# Antibody mutations against a MarR family regulator

The target is a MarR family winged helix-turn-helix transcriptional regulator from Marinicella, possibly one domain of the full protein. The site comprises several helices, adjoining strand residues and a loop.

Target sequence: MNQPNANTQTLIQLWTQTNALVRQLDAHLGAVHGLGFAEYMALHHLNAAPQLMLRRIDLARVLCRSASGVTKMLNPMEKVGLVSKQVNPRDARVSLVKLTAAGLRSYQQANNSLNQLSAGVFQHLDTADAEQLHGLLSGLST

Starting antibody Fv: VH: QVQLLESGAVLARPGTSVKISCKASGFYISQYIMHWVKQRPGQGLEWIGGNNQVFDTTMYDPKFQGRVTITADTSTSTVFMELSSLRSEDTAVYYCARHSSGGLAYWGQGTLVTVSS VL: DIQMTQSPSSLSASVGDRVTITCKASQDIDDFVSWYQQKPEKAPKSLIYYTDFLKDGVPSRFSGSGSGTDYTLTISSLQPEDFATYYCLQSYSDPLTFGGGTKVEIK

Modelled complex:
């Protein structure tokens, strides 16, 4: 009978740790900022984008979500003023999502909380271990 | 800690090429646009171009189009700028910078390129 | 290309003075203005981004304001360490363009 090999076992462990951390991040962001981790990730990618703006399809791609899943996430975010939906003035068929000034402030406040939480997550790893982990994750093919 | 560490100073002859590097730590360059900025001695700042790894695009100021090539290697977290057909007016400090939050929040220390015959 | 006209090109002020530096864009840039401080032989340091967001670690005496085509960096109470050249940048569209710079000298 075939069993997961070492690489497959490592992927299973990565999945397990990631989901446990996401649950912890969701709980903290929800309690302190009223923000889920998926919404935080949307703000993160918009913050990195030129003009603080992405096409909806590009946001879906970087979040690894369907276009409809991103739309469902964006609707309440727009209602509370974290993002705005726009059309491309040169092509009205192109849906754009822009980070608002309020969304940028919310992202920065969330980072303060997440940086403190991350210190706890990494409390048993030294700086060299954390840097090595970062580099090893960058080496995975996706 | 976000850091950008550029390669060392270069002395080059006119008509040759130079390639300089910018190694990033504390973030994934695959998530950002990385820019290069020129500053001639005693003069202001001038944008050269940028590389967007998210969507695999590169943009250049028309003044440098055809002479400059900006590339990235995500496996080493390094962005490169190659400038060819060097002229005396290319003598400058070259900075890399990360684009986020509507600006260039993080800068390298600069690389001096000196072009002399 | 969007031109950024920065003024003044230089100024002298005393410690404690309020200093104002302006940038005028040749078209509306939708608040995509950032401000940088540069000391001799050093890389630019980010002060303000997206018109009025203060970068972490920058003293609160620095502030940004403006809209449309007209943007301002203000130093509310000038300190001796604020001797530097200041630049604005528009990041609304490529090519990104800097203002010509403002050299601030302390009396």
């Amino acid at each position: 009978m075939n069993q997961p090999n070492a690489n497959t076992q490592t992927l299973i462990q990565l999945w397990t740790q990631t989901n446990a951390l996401v649950r912890q991040l969701d709980a903290h962001l929800g309690a302190v900022h009223g923000l889920g981790f998926a919404e935080y990730m949307a703000l993160h990618h918009l913050n990195a984008a030129p003009q603080l703006m992405l096409r909806r399809i590009d946001l879906a791609r970087v979040l690894c979500r369907s276009a409809s899943g991103v739309t469902k996430m964006l609707n309440p975010m727009e209602k509370v003023g974290l993002v705005s939906k726009q059309v491309n003035p040169r092509d009205a068929r192109v849906s754009l999502v822009k980070l608002t000034a309020a969304g940028l402030r919310s992202y920065q406040q969330a980072n303060n909380s997440l940086n403190q939480l991350s210190a706890g997550v990494f409390q048993h790893l030294d700086t060299a271990d954390a840097e090595q982990l970062h580099g090893l994750l960058s080496g995975l093919s996706t | 800690q976000v850091q950008l560490l550029e390669s060392g100073a270069v002395l080059a002859r006119p008509g040759t090429s130079v390639k300089i590097s910018c190694k990033a730590s504390g973030f994934y360059i695959s998530q950002y646009i990385m820019h290069w900025v020129k500053q001639r001695p005693g003069q202001g700042l001038e944008w050269i171009g940028g590389n967007n790894q998210v969507f695999d695009t590169t943009m250049y100021d028309p003044k440098f189009q055809g002479r400059v090539t900006i590339t990235a290697d995500t496996s080493t977290s390094t962005v490169f700028m190659e400038l060819s057909s060097l002229r005396s007016e290319d003598t400058a400090v070259y900075y890399c910078a990360r684009h986020s939050s509507g600006g260039l929040a993080y800068w390298g220390q600069g690389t001096l390129v000196t072009v002399s015959s | 290309d969007i031109q950024m006209t920065q003024s003044p090109s230089s100024l002298s002020a005393s410690v404690g003075d309020r200093v104002t530096i302006t940038c005028k864009a040749s078209q509306d840039i939708d608040d995509f203005v950032s401000w940088y401080q540069q000391k001799p032989e050093k890389a630019p340091k980010s002060l303000i981004y997206y018109t009025d967001f203060l970068k972490d670690g920058v003293p609160s005496r620095f502030s940004g304001s403006g809209s449309g085509t007209d943007y301002t960096l203000t130093i509310s109470s000038l300190q001796p360490e604020d001797f530097a050249t200041y630049y604005c940048l528009q990041s609304y569209s490529d090519p990104l363009t800097f203002g010509g710079g403002t050299k601030v000298e302390i009396k």

HC and LC mark the antibody's heavy and light chains, each numbered sequentially; residues without either label belong to the target. Every structure and outcome here is computed, and no affinity has been measured. Each design is built on and compared with the template, the best design so far.

## HC Y28Q, F55L, H99M and LC Y50V

Q: HC changes Y to Q at position 28, F to L at 55 and H to M at 99, while LC changes Y to V at 50. The original rings contact H134/S138, L54/D58/R61, P50 and L52/A101/L104, respectively. What happens?

A: The set is predicted to be severely damaging, and the template stays. No reliable pose emerges. Lost ring packing may be responsible, but no single mutation can be blamed.

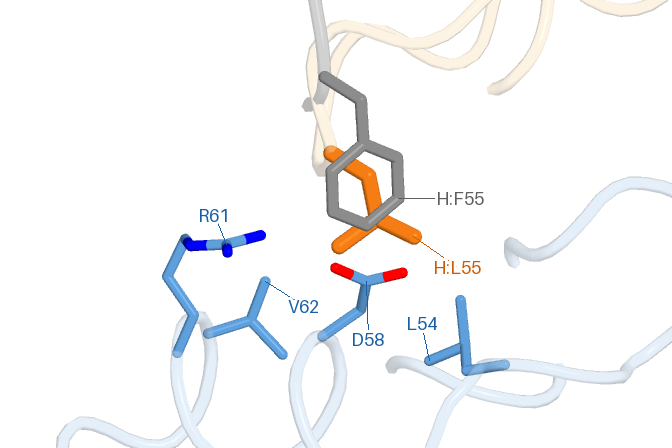
HC F55L near target L54, D58, R61 and V62, with the old side chain gray, the new one orange and target residues blue. Here and below, any dashes link polar atoms that lie close in one sampled model; some don't hold up in repeat predictions, and the text doesn't count them.

## HC Y32L, F55L and LC Y50E, F53V

Q: HC changes Y to L at position 32 and F to L at 55; LC changes Y to E at 50 and F to V at 53. These rings rest on A48, L54/D58/R61, L52/A101/L104 and A101/L104/R105/Q108, respectively. How does the design fare?

A: Heavy damage is predicted, so it is dropped. The antibody cannot be placed with confidence, perhaps because so much aromatic surface disappears together.

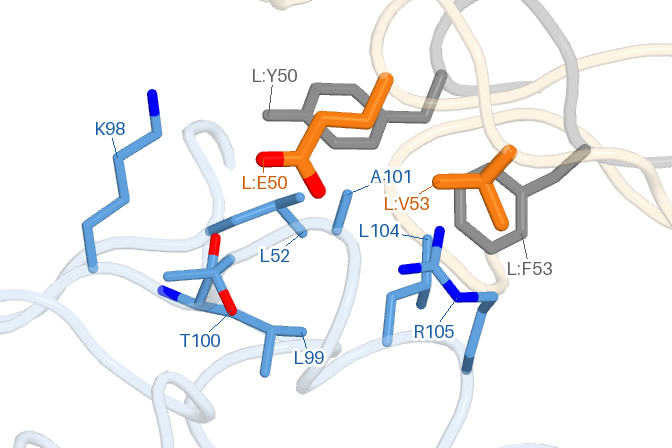
LC Y50E and F53V beside target L52, A101, L104 and R105.

## LC Y50V

Q: LC Y50, in CDR-L2, covers L52, A101 and L104. What does Y to V at position 50 do alone?

A: It is predicted to be damaging, and tyrosine stays. Valine only grazes L52. Although hydrophobic, it is probably too short to span this nonpolar patch.

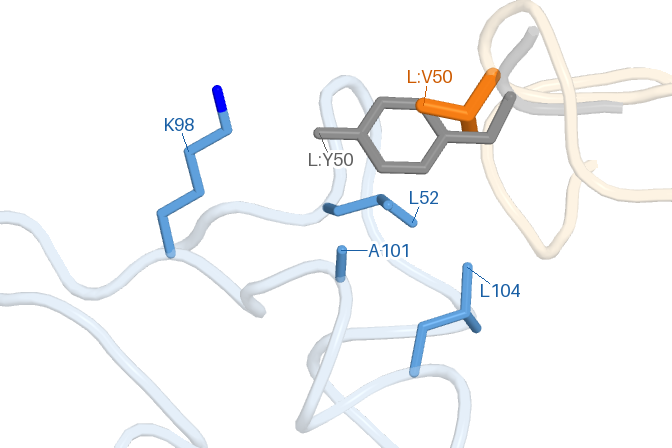
LC Y50V with target L52, K98, A101 and L104.

## HC G102F

Q: HC G102, in CDR-H3, lightly brushes L52. What follows from G to F at position 102?

A: The mutation is predicted to be highly damaging and is discarded. Phenylalanine finds no stable partner, HC S101 loses a backbone hydrogen bond to N47, and LC Y50 leaves L104. The bulky ring likely displaces its neighbours.

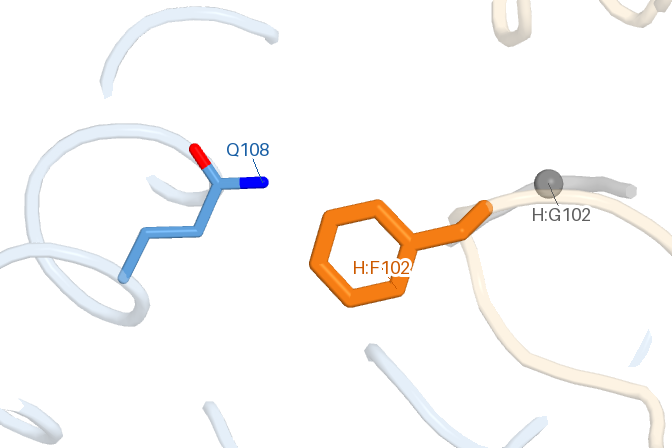
HC G102F near target Q108, with the old binder overlaid on the new pose.

## LC Y50N

Q: How does Y to N at LC position 50 affect the ring's patch of L52, A101 and L104?

A: The prediction is a damaging change, leaving the template unaltered. Asparagine packs only against L104. Like valine, this small polar residue seems unable to match the ring's coverage.

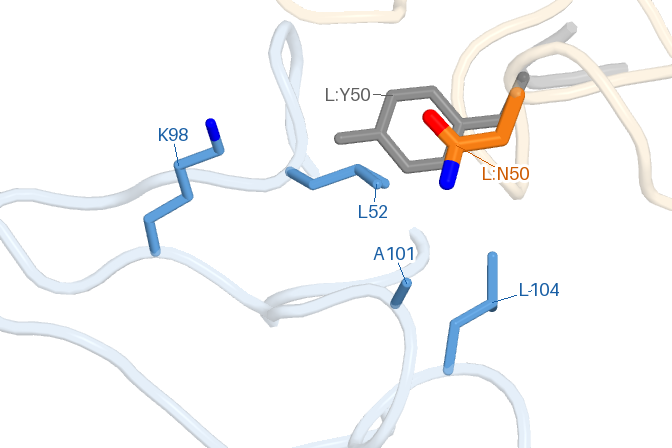
LC Y50N with target L52, K98, A101 and L104.

## HC S101V

Q: HC S101, in CDR-H3, hydrogen-bonds to N47 through both backbone and side chain. What about S to V at position 101?

A: This is predicted to be very damaging, so serine remains. Valine packs against L52 and L104, but the N47 bonds vanish, as does packing of HC Y32 on A48 and LC Y50 on L104. Its branched side chain may push the backbone away from N47.

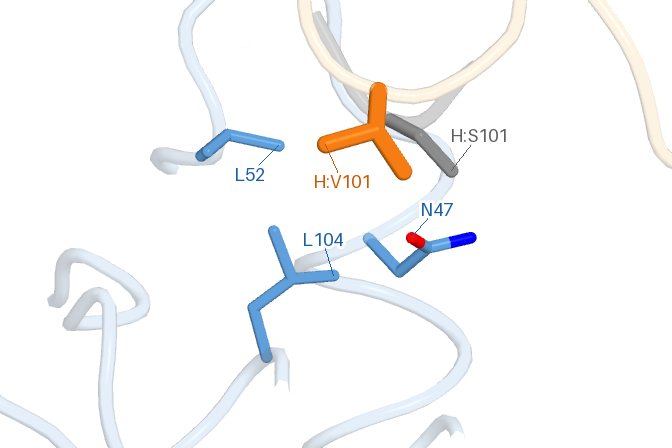
HC S101V among target N47, L52 and L104.

## HC G102S

Q: HC G102 makes only glancing contact with L52. What is the effect of G to S at position 102?

A: Serine is predicted to be damaging, and glycine is kept. The glancing contact persists, but HC S101 loses a backbone bond to N47 and HC Y32 leaves A48. Both replacements disturb HC S101, suggesting that the loop needs glycine's small size or backbone freedom.

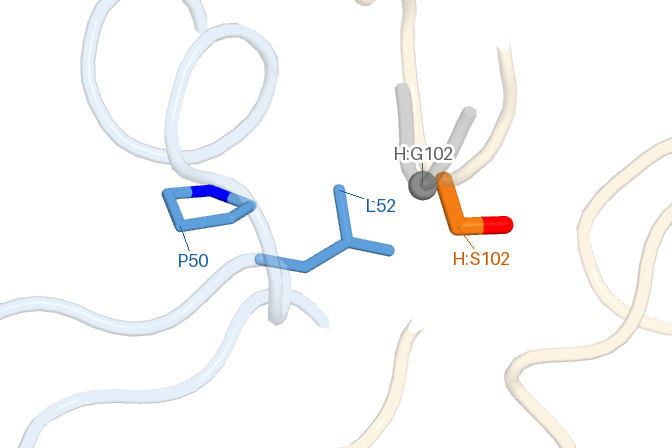
HC G102S near target P50 and L52.

## HC S101A

Q: S to A at HC position 101 removes the hydroxyl that bonds to N47. How does it compare?

A: The design is set aside because the mutation is predicted to be damaging. Alanine keeps the backbone bonds and packs against L104, but lacks the side-chain bond. Its milder penalty relative to valine suggests that both small size and the hydroxyl matter.

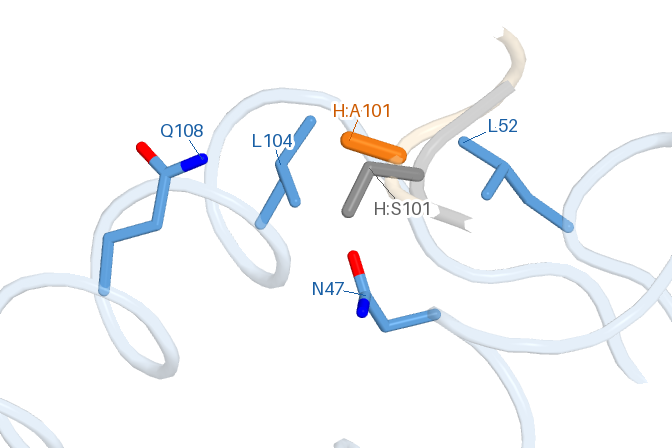
HC S101A with target N47, L52, L104 and Q108.

## HC H99F

Q: HC H99, in CDR-H3, lies against P50. What comes of H to F at position 99?

A: It is predicted to be advantageous, and this design becomes the template. Phenylalanine also packs against P50, so no new partner explains the gain. A less polar ring may suit proline in this setting.

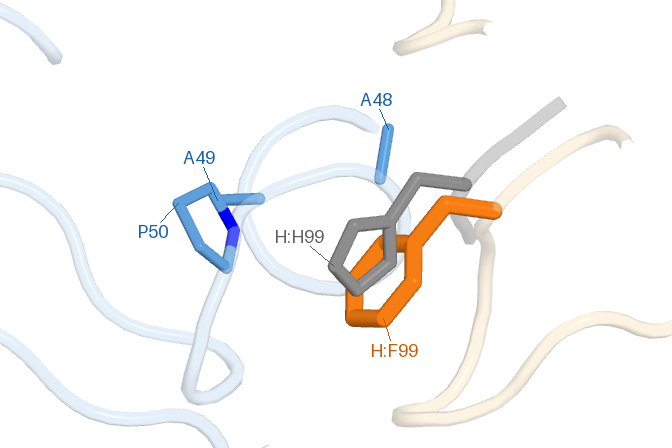
HC H99F beside target A48, A49 and P50.

## HC Y28F and LC Y49F, F53W, S91Y

Q: HC changes Y to F at position 28, which contacts H134. LC changes Y to F at 49, F to W at 53 and S to Y at 91. Those LC residues respectively hydrogen-bond to Q108, cover A101/L104/R105 and graze Q51. What results?

A: Together they are predicted to be strongly damaging, and none is kept. HC F28 retains H134, LC W53 shifts to L52/T100/A101/L104, and LC Y91 packs against Q51. LC F49 cannot make the Q108 bond.

Elsewhere, HC F99 gains A49 and LC Y50 bonds to K98, but the LC D30 salt bridge to K98 breaks, and LC F32 and LC Y50 leave L52. These losses may outweigh the gains; individual effects remain unresolved.

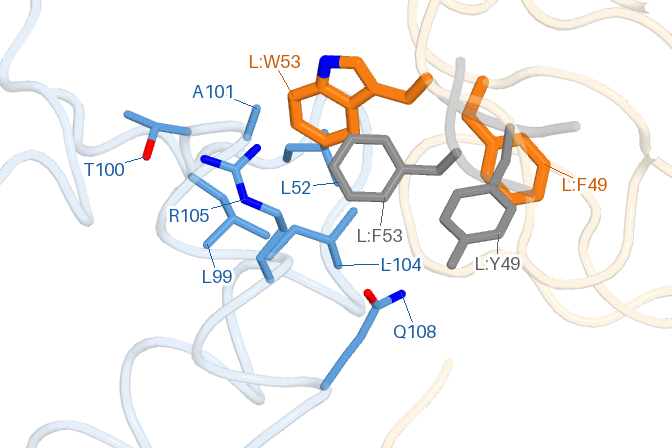
LC F53W and Y49F near target L52, A101, L104, R105 and Q108.

## LC S91R

Q: LC S91, in CDR-L3, just reaches Q51. How does S to R at position 91 fare?

A: Severe damage is predicted, and the template stands. No dependable pose forms. A long, charged side chain may not fit here, consistent with possible crowding by tyrosine earlier.

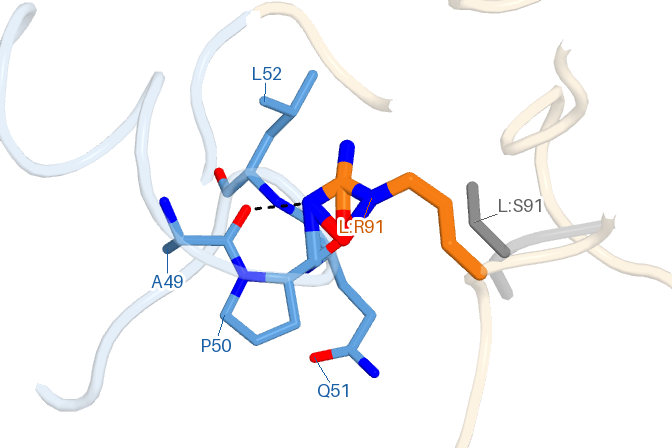
LC S91R near target A49, P50, Q51 and L52.

## HC N52Y

Q: HC N52, in CDR-H2, has no consistent target contact. What does N to Y at position 52 bring?

A: This mutation is predicted to be advantageous and joins the template. Tyrosine packs against A49 and P50, probably supplying nonpolar contact that the shorter asparagine cannot reach.

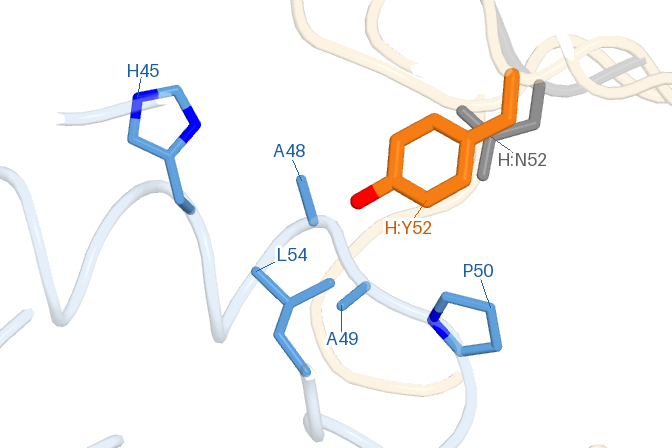
HC N52Y with target H45, A48, A49, P50 and L54.

## HC Q31Y

Q: HC Q31, in CDR-H1, hydrogen-bonds to H44. What happens with Q to Y at position 31?

A: It is predicted to be tolerated, with no clear change, so glutamine stays. Tyrosine packs against H45 instead, and the HC V54 backbone gains a bond to R61. The gains and the loss apparently balance.

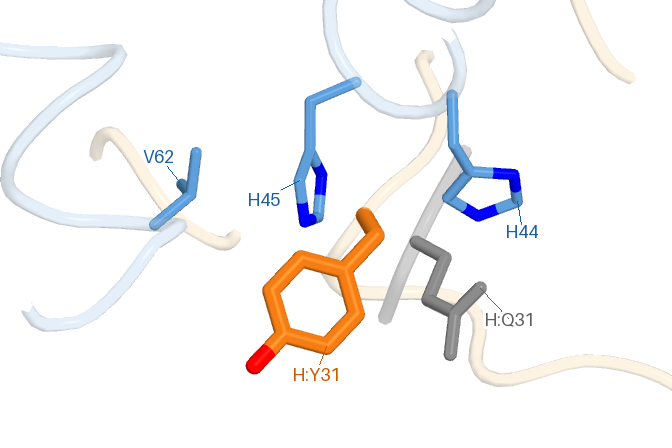
HC Q31Y near target H44, H45 and V62.

## HC F99H

Q: HC F99 packs against P50. What does F to H at position 99 do in the present template?

A: The reversal is predicted to be tolerated, an essentially neutral change that is not adopted. Histidine only brushes A48, A49 and P50. Phenylalanine's earlier benefit may depend on context, since HC Y52 now also covers P50.

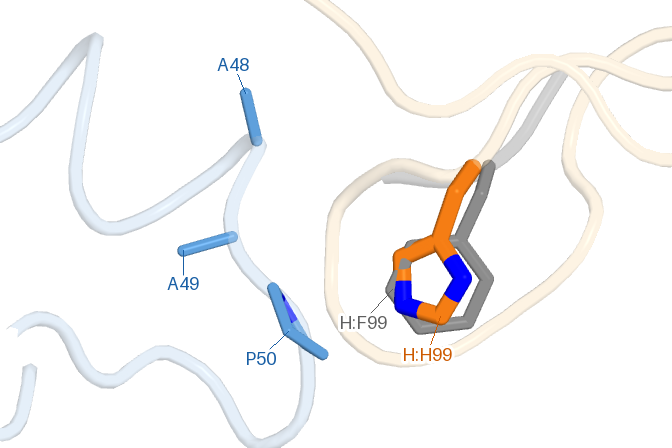
HC F99H beside target A48, A49 and P50.

## HC V54Q

Q: HC V54, in CDR-H2, rests against V62. How about V to Q at position 54?

A: Glutamine is predicted to be tolerated but offers no clear gain, so valine remains. The V62 contact survives, suggesting that glutamine's methylene groups provide comparable packing.

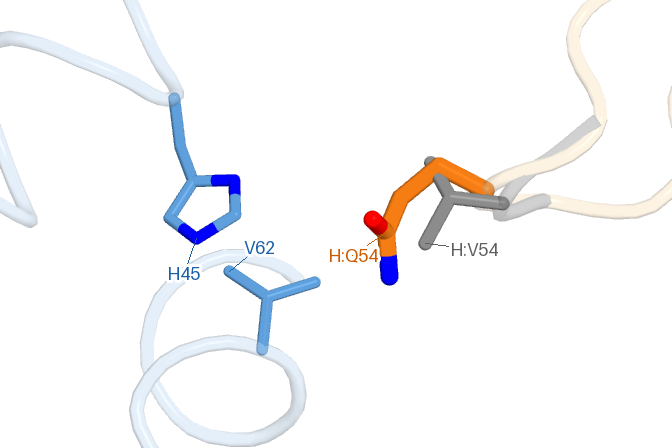
HC V54Q near target H45 and V62.

## HC S30D, S100E, A105N and LC S93G

Q: HC changes S to D at position 30, S to E at 100 and A to N at 105; LC changes S to G at 93. HC S100 grazes N47, and the others have no lasting target contact. What is the combined effect?

A: The combination is predicted to be advantageous, and all four enter the template. HC D30 hydrogen-bonds to H134, HC E100 still grazes N47, and the other two gain no stable contacts. HC Y32 leaves A48. Pairing a carboxylate with histidine plausibly helps, but no design isolates that mutation.

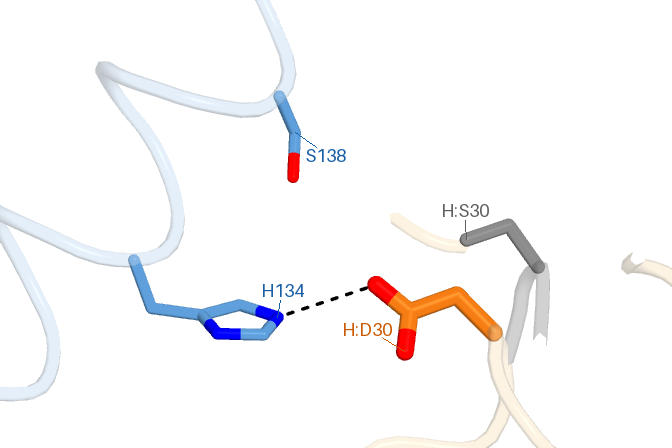
HC S30D near target H134 and S138.

## HC I33L, F99M and LC F32Y, D52E

Q: HC changes I to L at position 33 and F to M at 99; LC changes F to Y at 32 and D to E at 52. The originals respectively pack against P50, brush A48/A49/P50, cover Q51/L52/K98 and graze R105. What follows?

A: The set is predicted to be damaging, so the template holds. HC L33 retains P50, while HC M99 has no stable contact. LC Y32 keeps its packing and bonds to the Q51 backbone, LC E52 forms a salt bridge with R105, and HC Y52 gains A48. These mostly added contacts do not explain the decline.

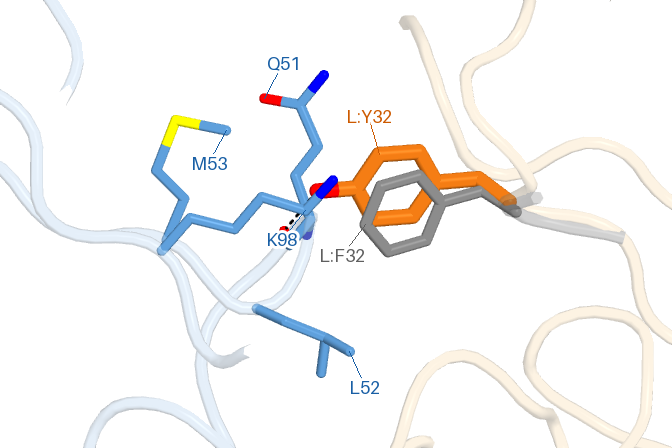
LC F32Y with target Q51, L52, M53 and K98.

## The overall best design

The best design carries HC S30D, N52Y, H99F, S100E and A105N, plus LC S93G. Its interface is modelled with confidence, and it is predicted to be far better than the start.

Final antibody Fv: VH: QVQLLESGAVLARPGTSVKISCKASGFYIDQYIMHWVKQRPGQGLEWIGGNYQVFDTTMYDPKFQGRVTITADTSTSTVFMELSSLRSEDTAVYYCARFESGGLNYWGQGTLVTVSS VL: DIQMTQSPSSLSASVGDRVTITCKASQDIDDFVSWYQQKPEKAPKSLIYYTDFLKDGVPSRFSGSGSGTDYTLTISSLQPEDFATYYCLQSYGDPLTFGGGTKVEIK

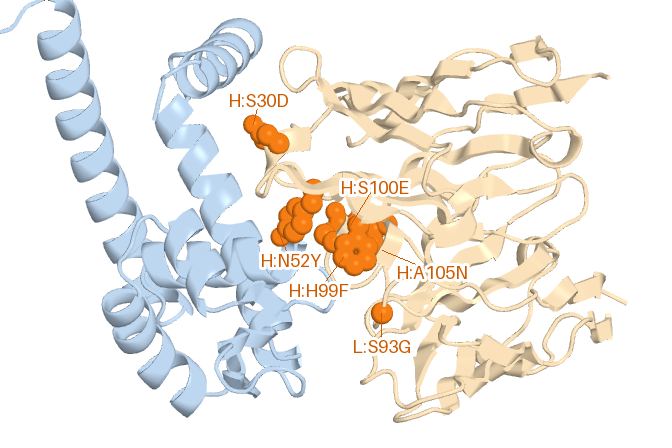
The whole final complex, with the target pale blue, the binder pale orange and side chains that differ from the start as orange spheres.

## What this target wants from a binder

The predictions favor a small hydrogen-bonding residue at HC 101 facing N47, with glycine beside it at HC 102. They also favor aromatic coverage of nonpolar patches: HC Y52 alongside HC I33 on P50, and LC Y50 around L52 and A101. Phenylalanine at HC 99 helps initially but seems less important once HC Y52 is present.

Other modelled supports, whose individual value is untested, include the rings of HC Y28 at E131/H134, HC F55 at L54/D58/V62, LC F32 at Q51/L52/K98 and LC F53 at A101/L104/R105. Polar links join LC D30 to K98, LC Y49 to Q108, the LC Y92 backbone to Q51 and HC D30 to H134. HC 31 and 54 each accept an alternative.

The predictions argue against shrinking LC Y50, replacing HC S101 with a nonpolar residue, enlarging HC G102, placing arginine at LC 91 or removing several rings at once. Extra contacts alone do not ensure a better predicted interface.